Scientist: How does a nanobody grip a mostly helical surface where valine, leucine and phenylalanine lie among serines, glutamines and exposed backbone? It has to cover the greasy groups without stranding the polar ones. The target is the signal recognition particle SRP54 helical bundle domain-containing protein from Candidatus Marsarchaeota.

The target sequence, possibly a single domain, is: MGAVLKSSEFVKEVEQALADVIGSVSASVVVQQALARAERIQSFPEVFEELCNSLFGTSSGVLIKEVTKTIAKKRGIVRANISLKELFDTISQKTL

The starting nanobody is: EVQLVESGGGLVQPGGSLTLSCAASGSTISGSIAAWYRQAPGKKRELVAGILTDGLTSYADSVKGRFTISRDNAKNSVYLQMNSLRAEDTAVYYCAVQPLGLGSKYHWGQGTLVTVSS

Colleague: The structures and binding outcomes here are all predicted, and none is measured. Numbering runs sequentially along each chain, without an antibody scheme. Each step substitutes binder residues in the reference, the best design so far, and is compared with it.

Scientist: Take glycine in place of Ile51, a CDR2 residue that only grazes target Val29 and Gln33. What happens?

Colleague: The modelled interaction gets weaker, and no reliable pose emerges. Since the isoleucine hardly meets the target, its role may be to support CDR2, which glycine would loosen. The start remains the reference.

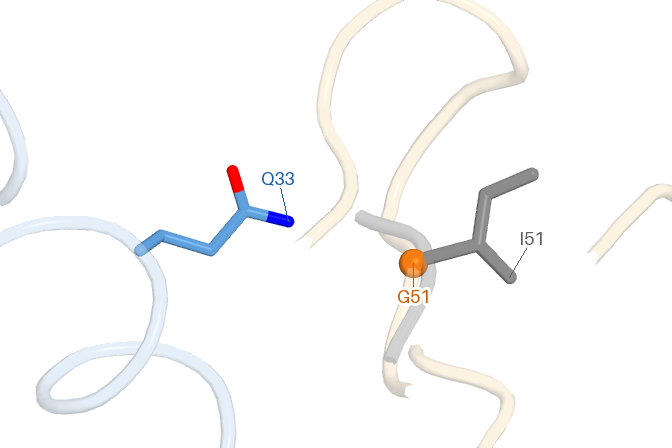
Glycine in place of Ile51, overlaid on the earlier pose near target Gln33, with the old side chain gray, the new residue orange and the target blue. Here and below, any dashes link polar atoms that lie close in one sampled model; only those that persist from model to model count as bonds in the text.

Scientist: What about arginine in place of Leu52, with tyrosine in place of Pro99 in CDR3?

Colleague: Leu52 rests against target Val29, Gln33 and Leu55, while Pro99 brushes Ser26. The pair is expected to reduce affinity and is dropped. There is no dependable pose, but burying a charge or losing proline's rigidity could be responsible.

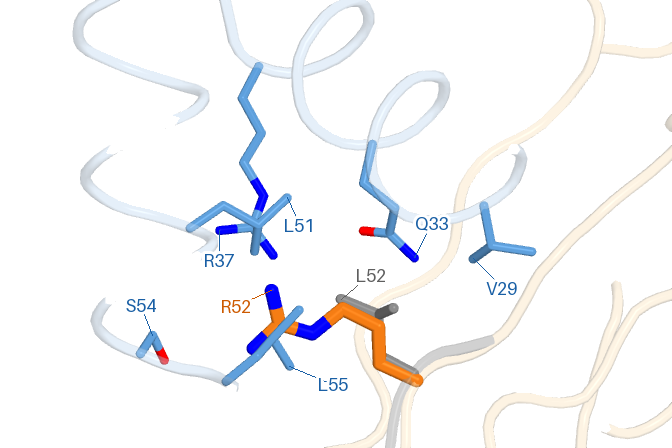
Arginine in place of Leu52, overlaid on the earlier pose near target Val29, Gln33 and Leu55.

Scientist: And histidine in place of Asp54, with phenylalanine in place of Gln98?

Colleague: Asp54 in CDR2 skims target Ser54. Gln98 in CDR3 hydrogen-bonds to the backbone of target Ile22, Val25 and Ser26, and to the Ser26 side chain. This step is computed to be unfavorable, with no trustworthy placement. Phenylalanine cannot make those bonds, a plausible cause, though histidine may contribute.

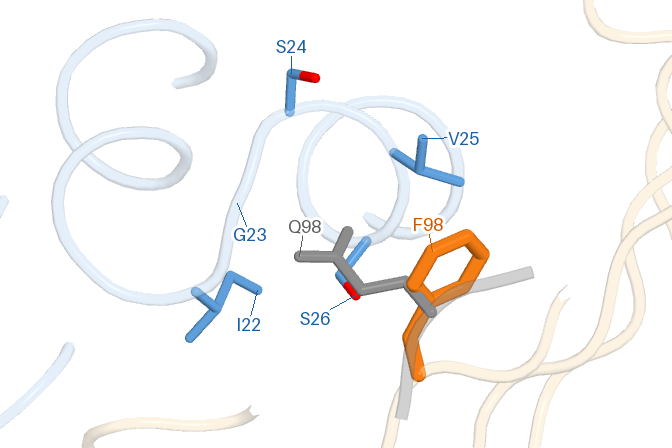
Phenylalanine in place of Gln98, beside target Ile22 through Ser26.

Scientist: In CDR1, Ile33 lies against target Ser26 and Val29. How does valine in place of Ile33 fare?

Colleague: It is predicted to stabilize the complex, and this variant becomes the reference. Valine keeps the same partners with one carbon fewer, so it may fit a tight space more comfortably.

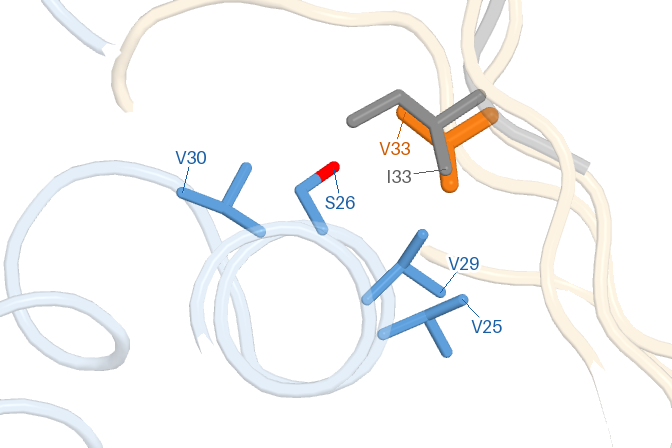
Valine in place of Ile33, with target Val25, Ser26, Val29 and Val30.

Scientist: Suppose we have proline in place of Ala35 and tyrosine in place of Leu100.

Colleague: Ala35 in CDR1 lightly touches target Val25 and Val29, and Leu100 in CDR3 nestles against Leu55 and Phe56. The modelled interaction gets much weaker, leaving no credible pose. Proline may distort its strand, or tyrosine may overfill the hydrophobic contact.

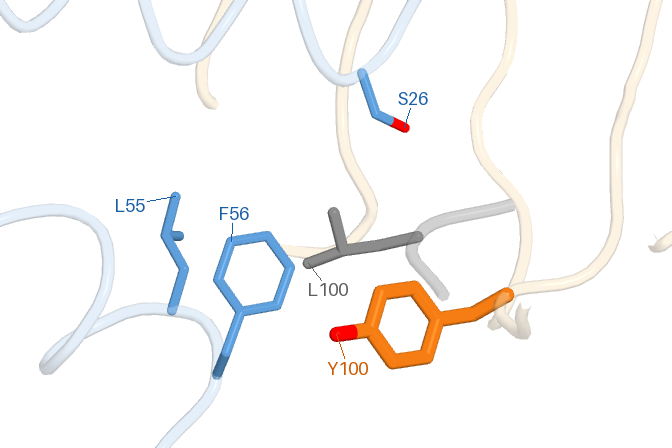
Tyrosine in place of Leu100, with target Ser26, Leu55 and Phe56.

Scientist: What of leucine in place of Val33, which sits on target Ser26 and Val29?

Colleague: That is expected to reduce affinity sharply, and the binder's placement becomes uncertain. Valine ranks above isoleucine and leucine falls far behind valine, suggesting that this spot suits a small side chain branched near the backbone. Val33 stays.

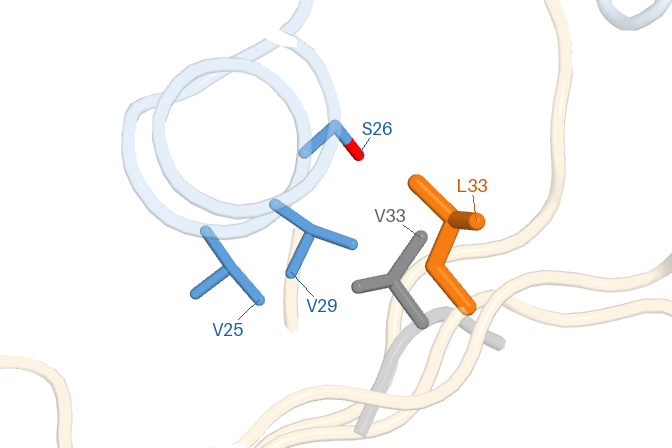
Leucine in place of Val33, with target Val25, Ser26 and Val29.

Scientist: Consider asparagine in place of Tyr59 and valine in place of Leu100.

Colleague: Tyr59 in CDR2 just reaches target Gln32, while Leu100 covers Leu55 and Phe56. The combination is predicted to destabilize the complex greatly, and no pose can be trusted. Valine may be too short for that patch, but the asparagine's effect cannot be separated out.

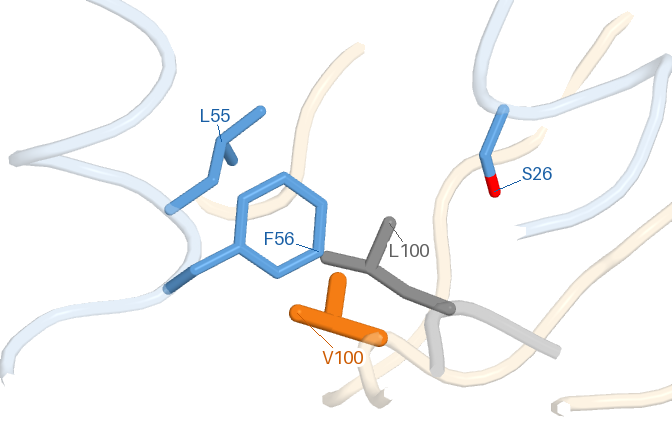
Valine in place of Leu100, with target Ser26, Leu55 and Phe56.

Scientist: And tryptophan in place of Tyr59 alone, at that glancing contact with target Gln32?

Colleague: Predicted affinity is about unchanged, so the reference holds. Tryptophan also only grazes Gln32, and binder Gln98 loses its bond to the target Ile22 backbone. A larger ring seems to find nothing more to cover.

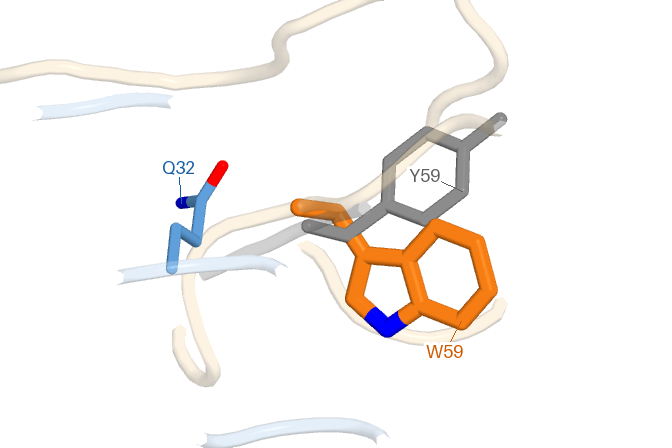
Tryptophan in place of Tyr59, near target Gln32.

Scientist: Ser104 in CDR3 brushes target Ile22 and Gly23. What does glycine in place of Ser104 do?

Colleague: It is computed to be roughly neutral and is not kept. Glycine makes no lasting contact. Binder Leu102 settles against target Val21, while Gln98 and Gly103 lose their bonds to the backbone of target Ile22 and Val21, respectively. Those changes may offset each other.

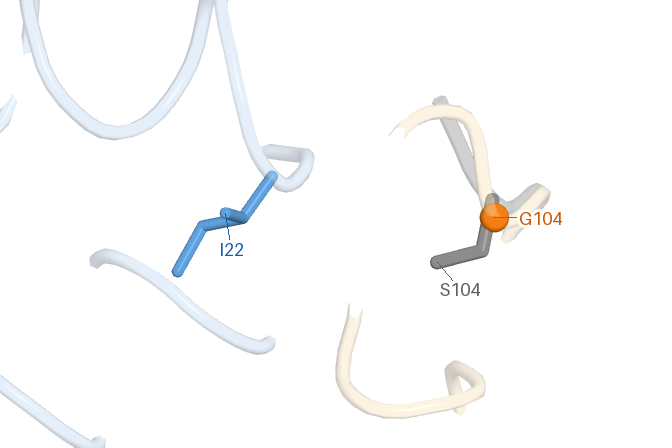
Glycine in place of Ser104, near target Ile22.

Scientist: How about phenylalanine in place of Leu52, against target Val29, Gln33 and Leu55?

Colleague: The modelled interaction gets weaker. The ring meets target Ser26, Val29, Leu55 and Phe56, but hydrogen bonds from binder Leu56 to target Gln33 and binder Ser58 to target Gln32 disappear. Binder Leu100 also loses its hold on Leu55. The extra bulk apparently displaces useful neighbors.

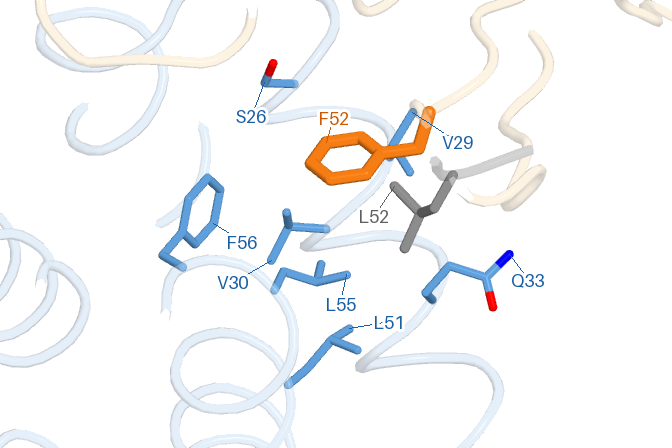
Phenylalanine in place of Leu52, with target Ser26, Val29, Gln33, Leu55 and Phe56.

Scientist: Also in CDR2, what follows from asparagine in place of Thr57 and threonine in place of Ser58?

Colleague: Thr57 scarcely meets target Gln33, whereas Ser58 hydrogen-bonds to Gln32 and lies against both glutamines. The pair is computed to be highly unfavorable, without a reliable pose. Threonine retains a hydroxyl, so its added methyl may crowd the site, though asparagine could also matter.

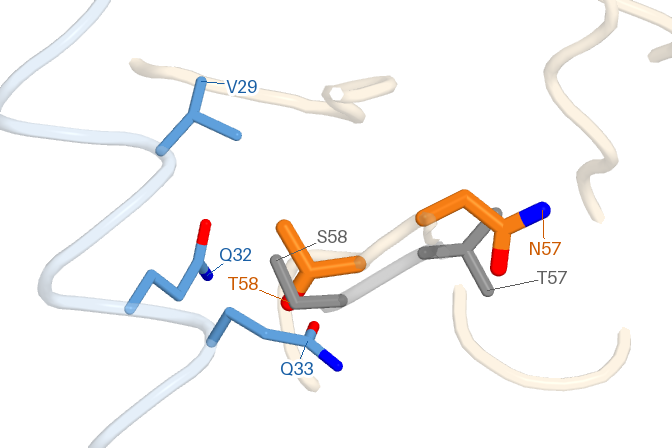
Threonine in place of Ser58 and asparagine in place of Thr57, with target Val29, Gln32 and Gln33.

Scientist: Take tyrosine in place of Gly50, together with tyrosine in place of Leu100.

Colleague: Gly50 in CDR2 faintly touches target Val29, Gln32 and Gln33, and Leu100 leans on Leu55 and Phe56. A large loss of affinity is expected, with no clear bound arrangement. Either ring might lack room. Every Leu100 replacement so far has a companion substitution, so its share is unknown.

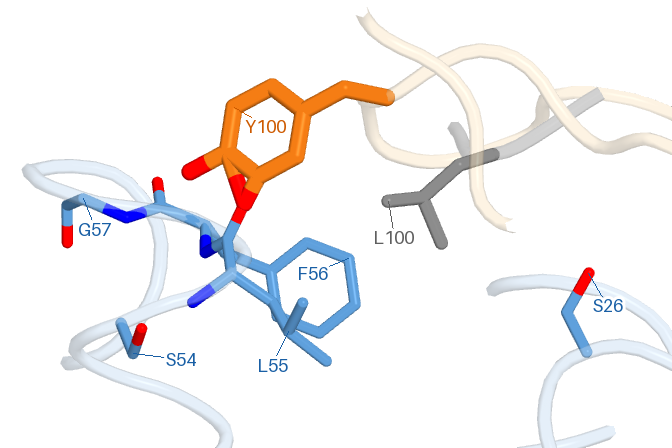
Tyrosine in place of Leu100, with target Ser26, Ser54, Leu55 and Phe56.

Scientist: What about tryptophan in place of Leu52 and methionine in place of Ser58?

Colleague: Leu52 contacts target Val29, Gln33 and Leu55, and Ser58 bonds to Gln32. This step is predicted to destabilize the complex severely, and the new contacts are uncertain. Both side chains grow and a hydroxyl vanishes, so crowding and lost hydrogen bonding are plausible.

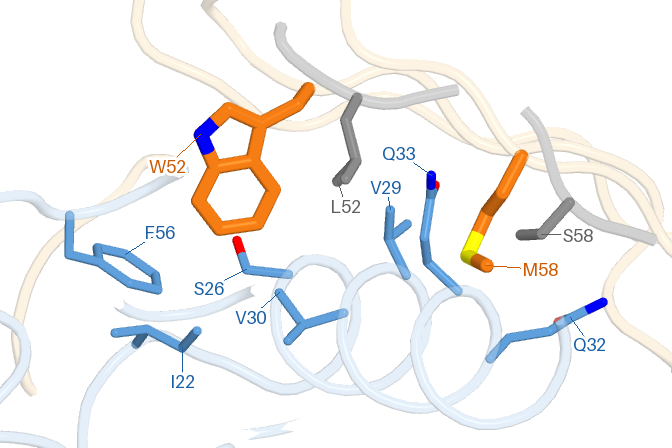
Tryptophan in place of Leu52 and methionine in place of Ser58, with target Val29, Gln32, Gln33 and Phe56.

Scientist: And valine in place of Ser58 by itself, where serine bonds to target Gln32?

Colleague: The modelled interaction gets far weaker, with no convincing pose. Here the position is isolated. Together with the threonine and methionine variants, this suggests that both serine's small size and its hydroxyl suit the target glutamines.

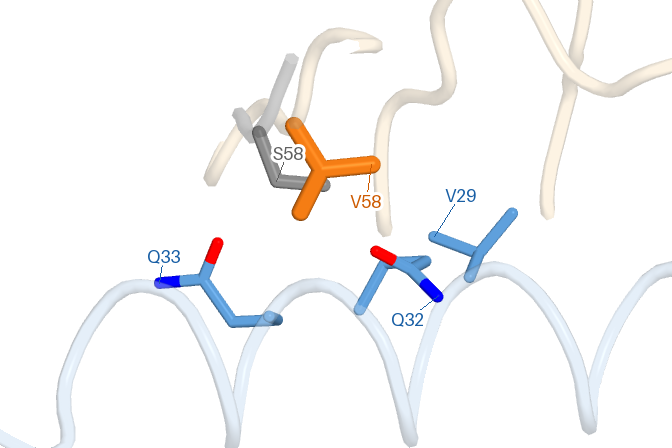
Valine in place of Ser58, with target Val29, Gln32 and Gln33.

Scientist: Ala34 in CDR1 grazes target Val29, and Ile51 grazes Val29 and Gln33. What comes of isoleucine in place of Ala34 and valine in place of Ile51?

Colleague: The complex is predicted to be about as stable, and neither is retained. The same faint contacts persist. Unlike glycine, valine at binder position 51 may preserve enough hydrophobic support for CDR2.

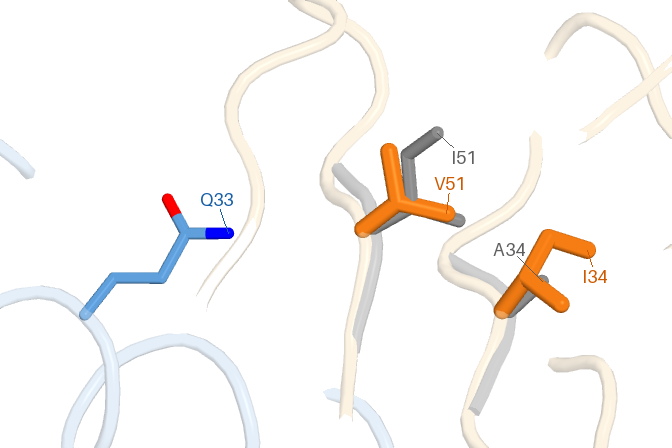
Valine in place of Ile51 and isoleucine in place of Ala34, with target Gln33.

Scientist: In CDR3, consider glycine in place of Ala96 and leucine in place of Gly101.

Colleague: Ala96 sits against target Val25, and Gly101 skims Val21 and Ile22. The pair is expected to reduce affinity. Neither new residue holds a contact, and the pose shifts. Binder Val33 and Ala35 gain target Val25, but Val33 and Leu47 lose target Val29. A missing methyl or a less flexible loop could cause that slip.

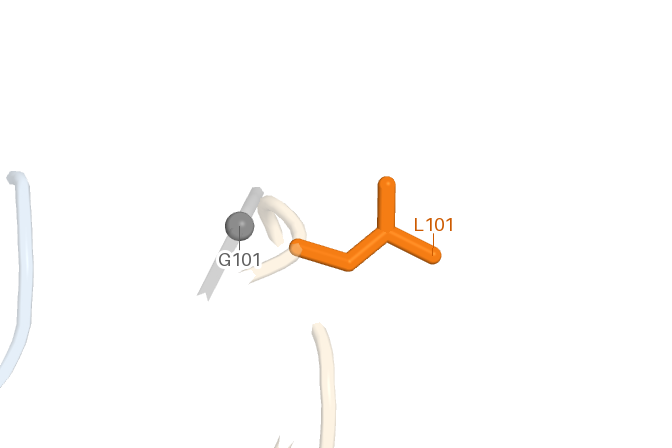
Leucine in place of Gly101, with the old binder overlaid on the new pose and no target residue near enough to draw.

Scientist: Thr53 in CDR2 hardly touches target Leu55. How does arginine in place of Thr53 compare?

Colleague: Computed binding stays about level, so threonine remains. Arginine gains a hydrogen bond to the Leu55 backbone, but the cost of ordering a long, flexible side chain may cancel it.

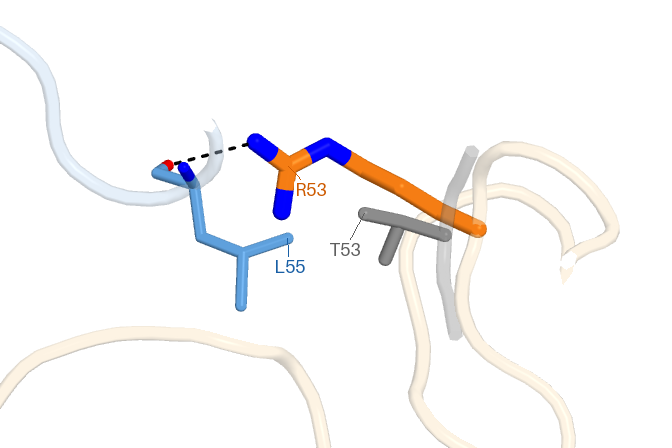
Arginine in place of Thr53, near target Leu55.

Scientist: What about glutamate in place of Leu56 and phenylalanine in place of Leu102?

Colleague: In the reference, Leu56 in CDR2 bonds through its backbone to target Gln33, and Leu102 in CDR3 only brushes Val21 and Ile22. The pair is expected to enhance affinity greatly, and both enter the reference. Phe102 presses against target Val21, Phe56 and Ser59, while Glu56 lightly touches Gln33 and Arg37. The ring probably covers more hydrophobic surface, and the acid may complement Arg37, but neither can take sole credit.

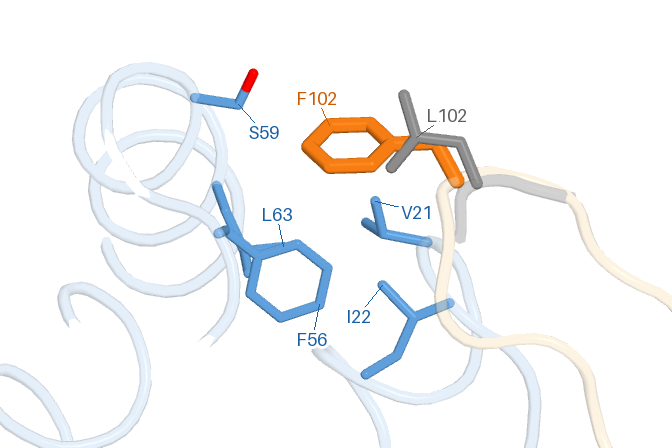
Phenylalanine in place of Leu102, with target Val21, Ile22, Phe56, Ser59 and Leu63.

Scientist: And leucine in place of Ala34, with glutamate in place of Tyr106?

Colleague: Ala34 grazes target Val29, and Tyr106 in CDR3 rests on Val25. The modelled interaction gets stronger, so both are carried forward. Glu106 still contacts Val25 and hydrogen-bonds to the backbone and side chain of target Ser24. Binder Trp108 now meets Val25 too, while Leu34 stays marginal. The new bonds are a likely reason, though leucine could help within the nanobody.

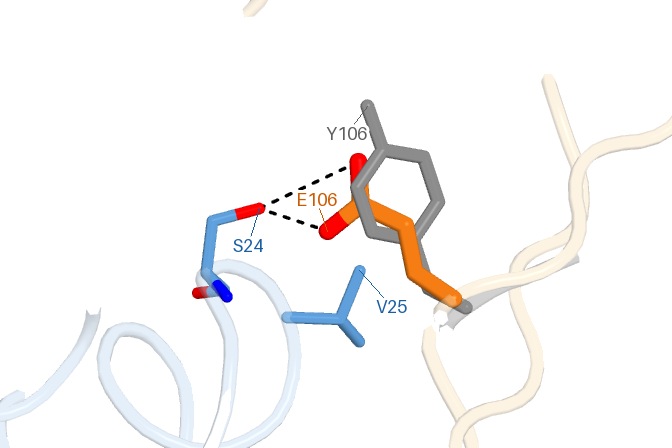
Glutamate in place of Tyr106, with target Ser24 and Val25.

Scientist: Which design ranks highest overall?

Colleague: That one, carrying Val33, Leu34, Glu56, Phe102 and Glu106. Its predicted interaction is far stronger than the start's, and its interface is modelled with confidence.

Its sequence is: EVQLVESGGGLVQPGGSLTLSCAASGSTISGSVLAWYRQAPGKKRELVAGILTDGETSYADSVKGRFTISRDNAKNSVYLQMNSLRAEDTAVYYCAVQPLGFGSKEHWGQGTLVTVSS

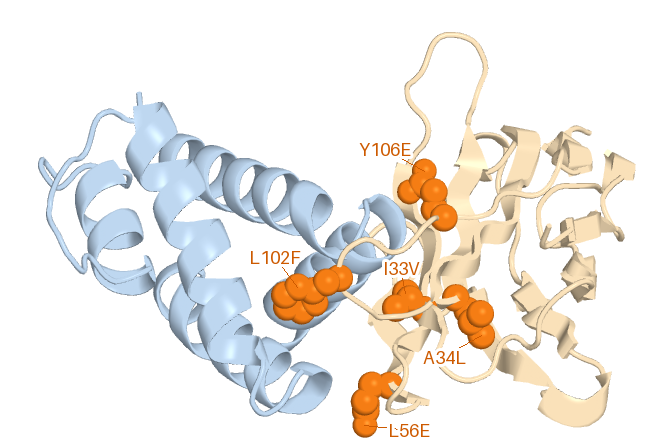
The whole final complex, with the target pale blue, the binder pale orange and side chains that differ from the start as orange spheres.

Scientist: So what does this target want from a binder?

Colleague: The predictions favor hydrophobic side chains sized to each spot. The binder offers a compact Val33 to target Ser26 and Val29, Leu52 to Val29 and Leu55, Leu100 to Leu55 and Phe56, and an aromatic Phe102 to Val21 and Phe56. Binder Tyr37, Ala96 and Trp108 surround target Val25, and framework Leu47 covers target Ser28, Val29 and Gln32.

They also favor well-placed polar partners: binder Gln98 for the backbone around target Val25, a small Ser58 for Gln32, and Glu106 for Ser24. In the final model, binder Asp54 forms a salt bridge with target Arg37, and the backbones of Glu56 and Gly103 bond to target Gln33 and Val21, respectively.

They disfavor leucine at binder position 33, glycine at 51, phenylalanine at 52 and valine at 58. Replacing Gln98 or Leu100 also looks risky, though that evidence comes only from paired substitutions. Extra bulk is best avoided wherever it would displace neighboring hydrogen bonds.